The target is a glutaredoxin domain-containing protein from Archaea.

Target sequence: MAEKHKIVVYALSTCPYCKRTKRFLDDHKVAYEHIDVDLLDDSKQDEVLDKVEKLTGMRSFPVVVIGTEHWVGHDEQRLKKALNL

Starting minibinder: SPSLIEEIKFYRGNGRASLAEAKFYKKLEKRLEEKLKERGIEADDYIMEEIMIIAIEIKDYLEKLGVSEDELLDKMADMAIEIYLELKKANQ

Predicted structure:
Amino acid sequence: MAEKHKIVVYALSTCPYCKRTKRFLDDHKVAYEHIDVDLLDDSKQDEVLDKVEKLTGMRSFPVVVIGTEHWVGHDEQRLKKALNL
Amino acid sequence: SPSLIEEIKFYRGNGRASLAEAKFYKKLEKRLEEKLKERGIEADDYIMEEIMIIAIEIKDYLEKLGVSEDELLDKMADMAIEIYLELKKANQ
């Protein structure tokens, strides 16, 4: 059986690219967790921004993490490939 | 402008945003809601998302006009709706 990967989306609640990523996952009934970084309190927000920057080299959203892969931005072709859709 | 519309036709809706832009996007979304209501256009979440992304894609072009933030939001909203409507016509 194929191994399922945990999916995490770091997002901004008002960003349309973040909304588009979440909608793509929802539409394909893919389970994921998300963190709306703009809604976190200041200390947790700074912590997550630092984590995102260490992972990606930038403080931009969405950040999609699937297993050992990650990327920055909404990228429908990358999503399709990573999810075998 | 025709050249901007030509550029947008190859747009795929991929992109990213920073935290600083989140506040600006909230203002833009409100301005778009107002403009769509004035035009009698009903927009669901899919339509709003698409128009928002078009507006963001033309922002750098419009910033070169050197206008206030309020005028920038106004022009982004108006132009993005016009481009959206043109793109839908072209796909029919």

All structures and binding outcomes here were computed, and none was measured in an experiment.

## Mutant 1

The binder substitutions Gly15→Phe and Tyr46→Asn decreased predicted affinity relative to the starting design. In the binder's loop, Phe15 kept glycine's backbone hydrogen bond to target His74 but added no packing, and neighbouring binder Asn14 lost contact with that histidine. In helix 3, Asn46 hydrogen-bonded to target Arg23 where tyrosine had packed against it. The starting design remained the current lead.

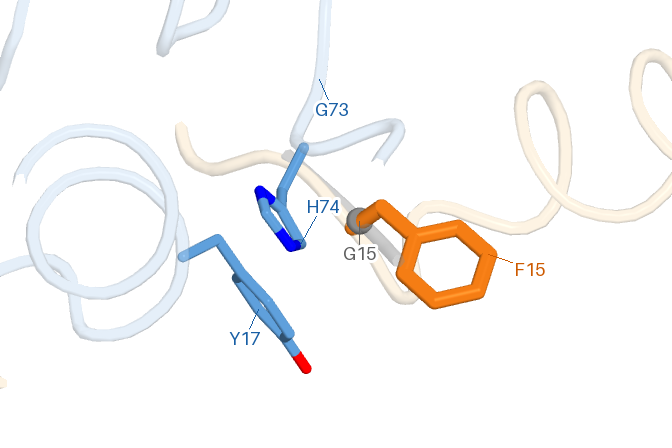
Gly15→Phe beside target Tyr17, Gly73 and His74, with the old side chain gray, the new one orange and target residues blue. Dashes in these pictures mark polar contacts in a single prediction; some don't hold up in repeat predictions, and the text doesn't count them.

## Mutant 2

Ser18→Pro, Ala22→Pro and Glu50→Asp together underperformed in silico. Binder Ala22, in helix 2, had touched target Leu12 and made a backbone hydrogen bond to target Thr14. Proline, generally a poor fit within helices, did neither, which may explain the decline. Loop position 18 stayed peripheral, and a new salt bridge from Asp50 to target Arg20 did not rescue the mutant.

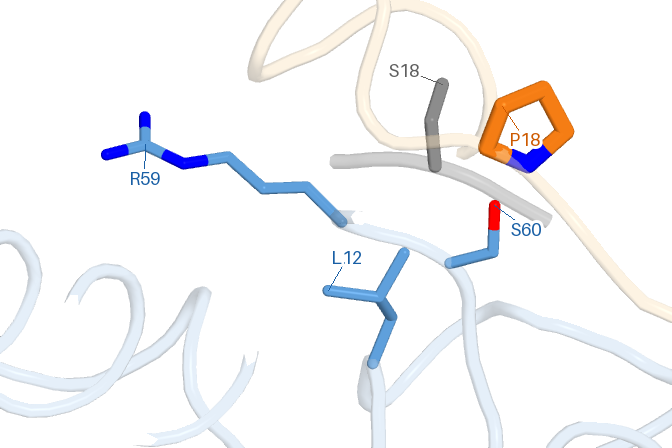
Ser18→Pro near target Leu12, Arg59 and Ser60.

## Mutant 3

With Gly13→Ile, Asp45→Glu and Ile53→Glu, predicted affinity decreased sharply. Binder Ile53, in helix 3, had covered target Pro16, Tyr17 and Arg20. Glutamate traded that packing for a salt bridge to Arg20, while binder Glu49 lost its own bridge to the same arginine, so the trade probably bought little. Ile13 kept its backbone bond to target Arg20, and Glu45 made no lasting contact.

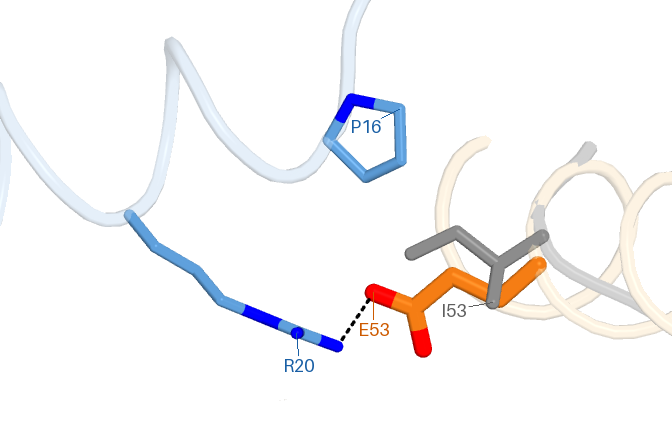
Ile53→Glu with target Pro16 and Arg20, the old binder superimposed on the new pose.

## Mutant 4

The pair Arg16→His and Lys26→His was expected to enhance affinity. Binder Arg16 had rested against target Met58, Ser60 and Val72. Histidine gave up Met58 but added a hydrogen bond to Ser60, as did the backbone of binder Ala17. A compact polar ring may suit that serine, although the effect cannot be separated from His26, which touched target Thr14 as lysine had. Both substitutions were carried forward in the current lead.

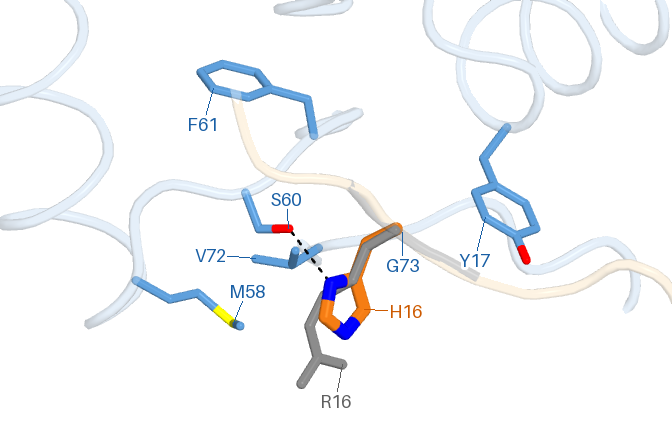
Arg16→His among target residues including Met58, Ser60 and Val72.

## Mutant 5

Combining Gly15→Phe with His16→Leu produced a large decrease in predicted affinity. Leu16 still lay against target Ser60 and Val72, but its side chain cannot hydrogen-bond, and the bond from binder Ala17 to Ser60 also disappeared. Phe15 now reached target Tyr17 and His74, yet binder Asn14 again lost His74. The bulkier residue at 15 may have disturbed the loop.

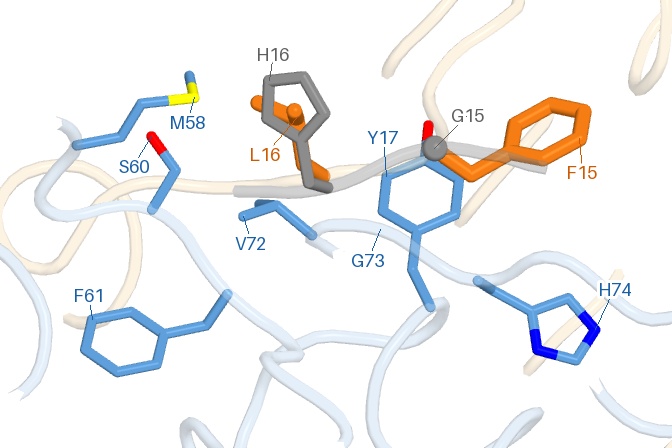
His16→Leu and Gly15→Phe, with target residues including Tyr17, Ser60, Val72 and His74.

## Mutant 6

The mutant carrying Gly15→Val and Tyr46→Ser underperformed the current lead by a wide margin in silico. Val15 touched target Gly73 and kept the backbone bond to His74, while binder Asn14 shifted from target His74 to Tyr17. Ser46 only grazed target Arg23. A branched side chain in the loop and the loss of tyrosine's broad face could both have contributed.

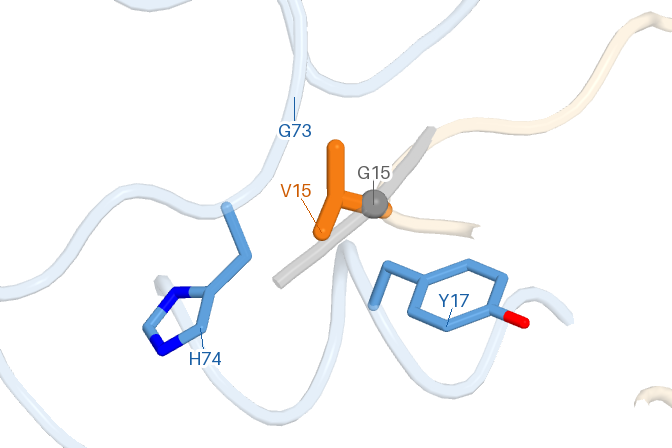
Gly15→Val next to target Tyr17, Gly73 and His74.

## Mutant 7

Asn14→Pro and Tyr46→Glu were expected to reduce affinity. Binder Asn14 had contacted target His74 and Asp75, whereas proline contacted Gly73 and Asp75, perhaps because it constrained the loop. Glu46 stayed against target Arg23 but formed no salt bridge despite the complementary charge. Binder Glu49 also stopped packing against target Arg20.

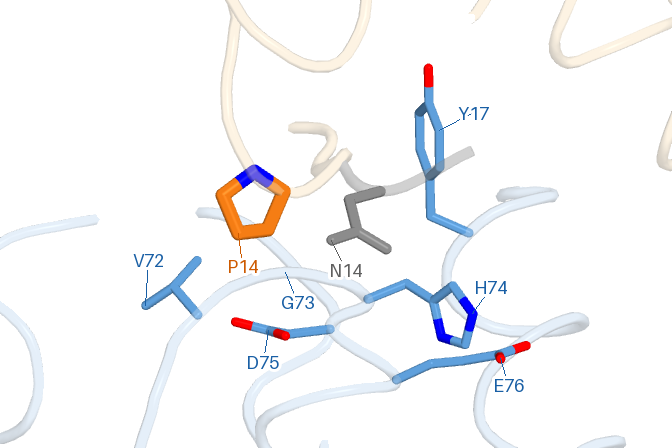
Asn14→Pro beside target Tyr17 and the stretch from Val72 to Glu76.

## Mutant 8

Predicted affinity decreased with Leu19→Trp and Lys23→His, both in helix 2. Binder Leu19 had sat among target Leu12, Asp38 and Leu49. Tryptophan also reached target Val37, Gln45, Arg59 and Phe61, and gained a backbone bond to Arg59. However, the hydrogen bonds to target Ser60 vanished, as did the one from binder Ala22 to target Thr14, and His23 had no stable partner. Accommodating the large indole may have shifted the neighbouring backbone.

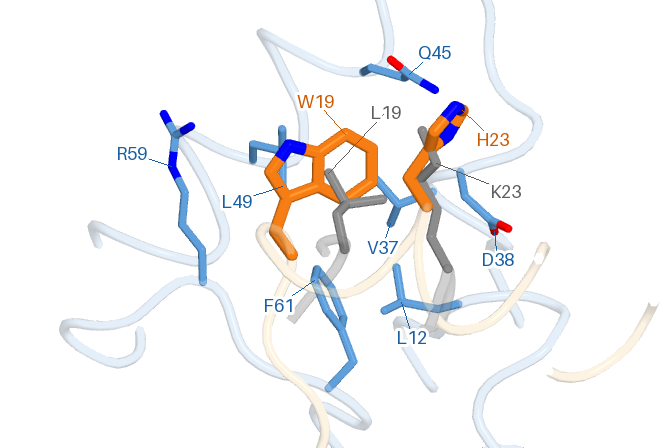
Leu19→Trp and Lys23→His, with target residues including Leu12, Val37, Leu49 and Phe61.

## Mutant 9

Leu19→Phe, Tyr25→Leu and Ile56→His together outperformed the current lead in silico. Phe19 nestled among target Leu12, Asp38, Gln45 and Leu49 and added a backbone hydrogen bond to Arg59. Leu25 met target Thr14 and Cys15, where tyrosine had met Pro16. His56 gave up target Pro16 but both packed against and hydrogen-bonded to Tyr17, a natural pairing for two polar rings.

Binder Glu57 also regained a bond to target Tyr17, and binder Ile53 recovered target Pro16 and Arg20. The bonds to target Ser60 were lost, so they appeared dispensable. No substitution was isolated, and all three passed into the current lead.

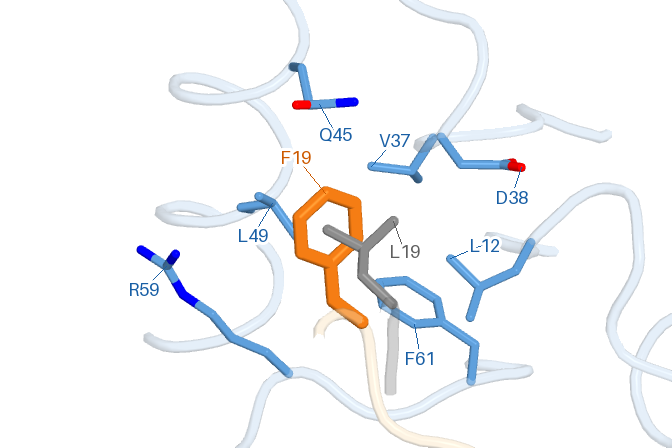
Leu19→Phe among target residues including Leu12, Asp38, Gln45, Leu49 and Arg59.

## Mutant 10

Ala22→Phe with the reversion Leu25→Tyr was expected to reduce affinity greatly. Phe22 leaned on target Asp38, which alanine had only brushed, but Tyr25 lost leucine's packing against target Thr14 and Cys15. Two large rings about a turn apart may have kept helix 2 from settling onto that target loop.

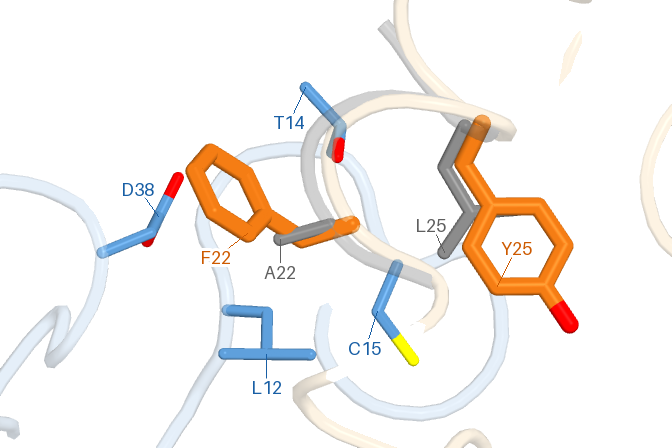
Ala22→Phe and Leu25→Tyr near target Leu12, Thr14, Cys15 and Asp38.

## Mutant 11

A steep decrease in predicted affinity followed His16→Ile, Ala17→Gly and Phe19→Ile. Ile16 retained target Ser60 and Val72, and Gly17 retained the backbone bond to target Phe61. The clearest change was at Ile19, which touched target Leu49 and Arg59 but no longer Leu12, Asp38 or Gln45. It probably filled that pocket less well, while glycine may have loosened the loop.

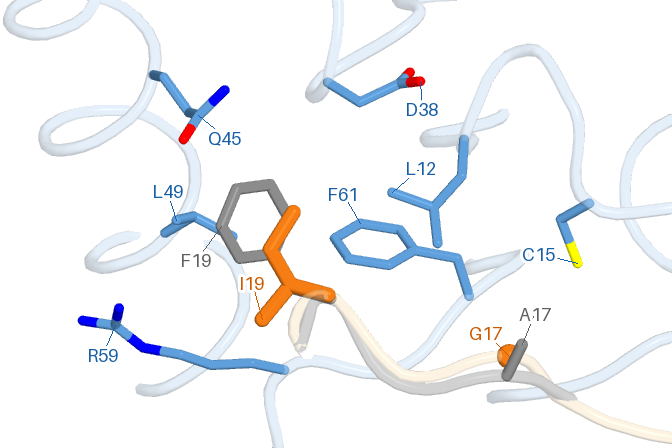
Phe19→Ile and Ala17→Gly, with target residues including Leu12, Asp38, Leu49 and Phe61.

## Mutant 12

Ala22→Met, Phe24→Leu and Lys64→Ser left predicted affinity essentially unchanged, and none was kept. Met22 reached target Asp38, as phenylalanine had in mutant 10, suggesting that this position had room for a larger, flexible side chain. Binder positions 24 and 64 made no consistent contact with the target before or after.

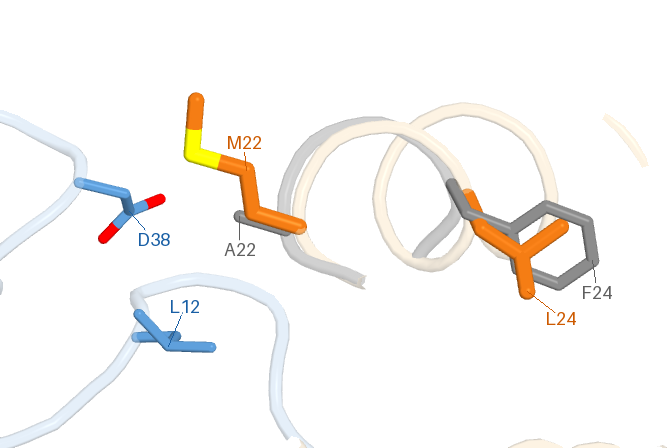
Ala22→Met and Phe24→Leu, with target Leu12 and Asp38.

## Mutant 13

In silico, the combination of Gly15→Leu, Ala17→Leu and Ile53→Thr underperformed heavily. Both leucines preserved their backbone bonds and pressed against target Tyr17, while binder His56 lost its packing and hydrogen bond to that ring, possibly through crowding. Thr53 hydrogen-bonded to target Arg20 but surrendered isoleucine's packing across Pro16, Tyr17 and Arg20. As in mutant 3, a polar contact had replaced a nonpolar patch.

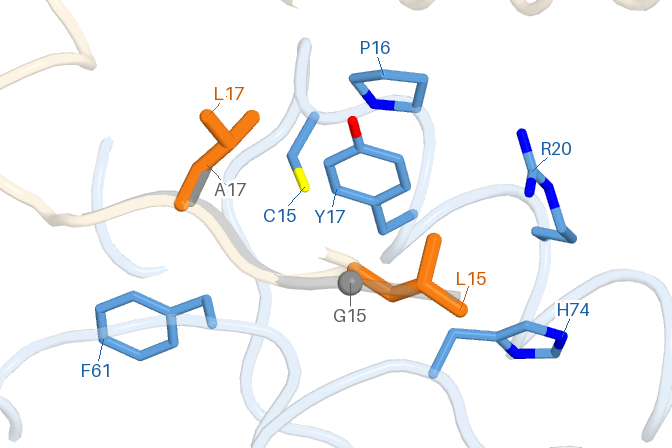
Ala17→Leu and Gly15→Leu, with target residues including Cys15, Tyr17, Phe61 and His74.

## Mutant 14

Predicted affinity held about level with Gly13→His, His16→Tyr and His26→Asn. Tyr16 kept target Ser60 and Val72 and extended to Met58 and Gly73. Asn26 gained packing and a backbone hydrogen bond with target Thr14, while His13 stayed on the fringe. The contacts did not explain why these additions brought no gain, and the current lead was retained.

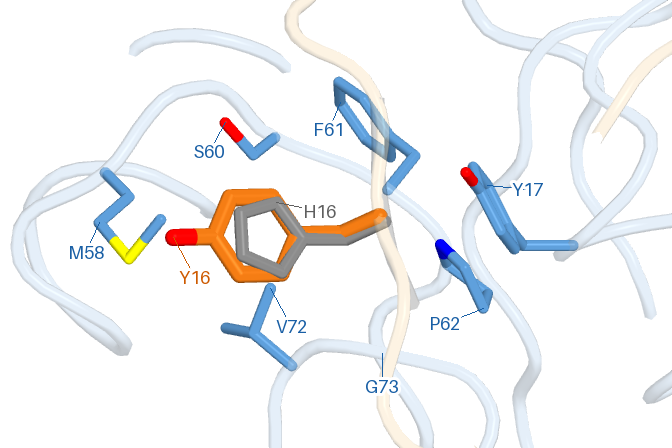
His16→Tyr among target residues including Met58, Ser60, Val72 and Gly73.

## Mutant 15

Arg12→Glu plus the reversions Phe19→Leu and Leu25→Tyr decreased predicted affinity greatly. Leu19 touched the same target residues as phenylalanine but lost the backbone bond to target Arg59. Tyr25 kept target Thr14 and Cys15 and added Pro16, and binder position 12 still only skirted target Arg20. These modest changes hardly explained so large a drop, although it was consistent with a preference for Phe19, Leu25 or both.

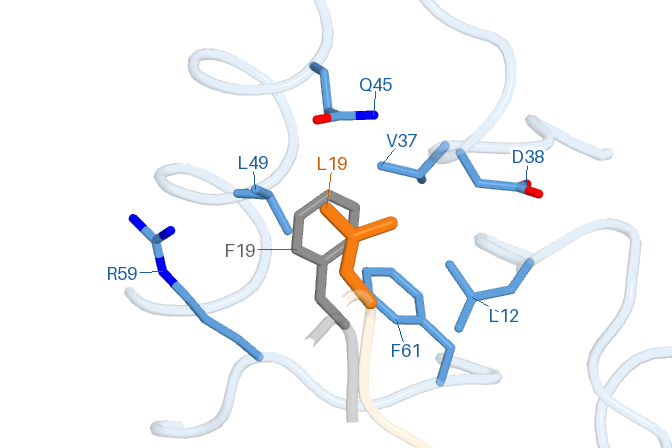
Phe19→Leu, with target residues including Leu12, Asp38, Gln45, Leu49 and Arg59.

## Mutant 16

Ser1→Gly and Glu82→Asp made no appreciable difference in silico and were not carried forward. Neither the binder's N-terminal residue nor position 82, in helix 4, engaged the target in either form.

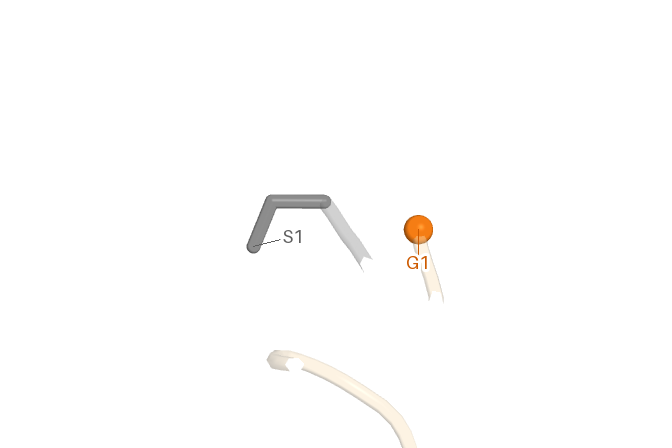
Ser1→Gly, with no target residue close enough to be drawn.

## The best design and what the predictions favor

The best design overall was mutant 9, whose predicted affinity was far higher than that of the starting binder and whose interface was modelled with confidence. It carried Arg16→His, Leu19→Phe, Tyr25→Leu, Lys26→His and Ile56→His.

Final sequence: SPSLIEEIKFYRGNGHASFAEAKFLHKLEKRLEEKLKERGIEADDYIMEEIMIIAHEIKDYLEKLGVSEDELLDKMADMAIEIYLELKKANQ

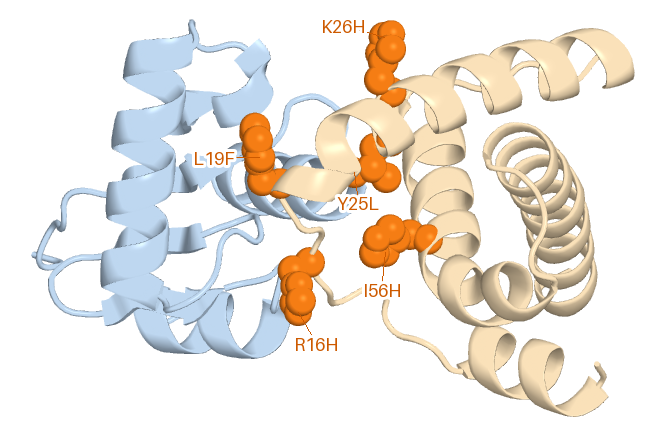
The final complex, with the target pale blue, the binder pale orange and side chains that differ from the start as orange spheres.

Because substitutions always came in groups, the preferences at individual positions are inferences. In the binder's loop, the predictions favor small residues at Gly15 and Ala17, whose backbones bonded to target His74 and Phe61. Every mutant that replaced Gly15 underperformed. Between them, position 16 appeared to suit a polar ring, histidine or tyrosine, against target Ser60 and Val72.

In helix 2, they favor Phe19 in the pocket lined by target Leu12, Asp38, Gln45 and Leu49, with Leu25 against target Thr14 and Cys15. Binder position 22 accepted alanine or methionine, and binder Glu29 paired with target Lys19.

In helix 3, they favor nonpolar Met52 and Ile53 over target Pro16, with His56 and Glu57 hydrogen-bonding to target Tyr17. The target's basic Arg20 and Arg23 were met by salt bridges from binder Glu49, and Arg23 also by the ring of binder Tyr46.

The predictions argue against bulk at binder positions 15 and 17, proline at 14 or 22, isoleucine or tryptophan at 19, a return to tyrosine at 25, and polar residues at 53. Added contacts alone were an unreliable guide, especially when existing packing or hydrogen bonds were lost along the way.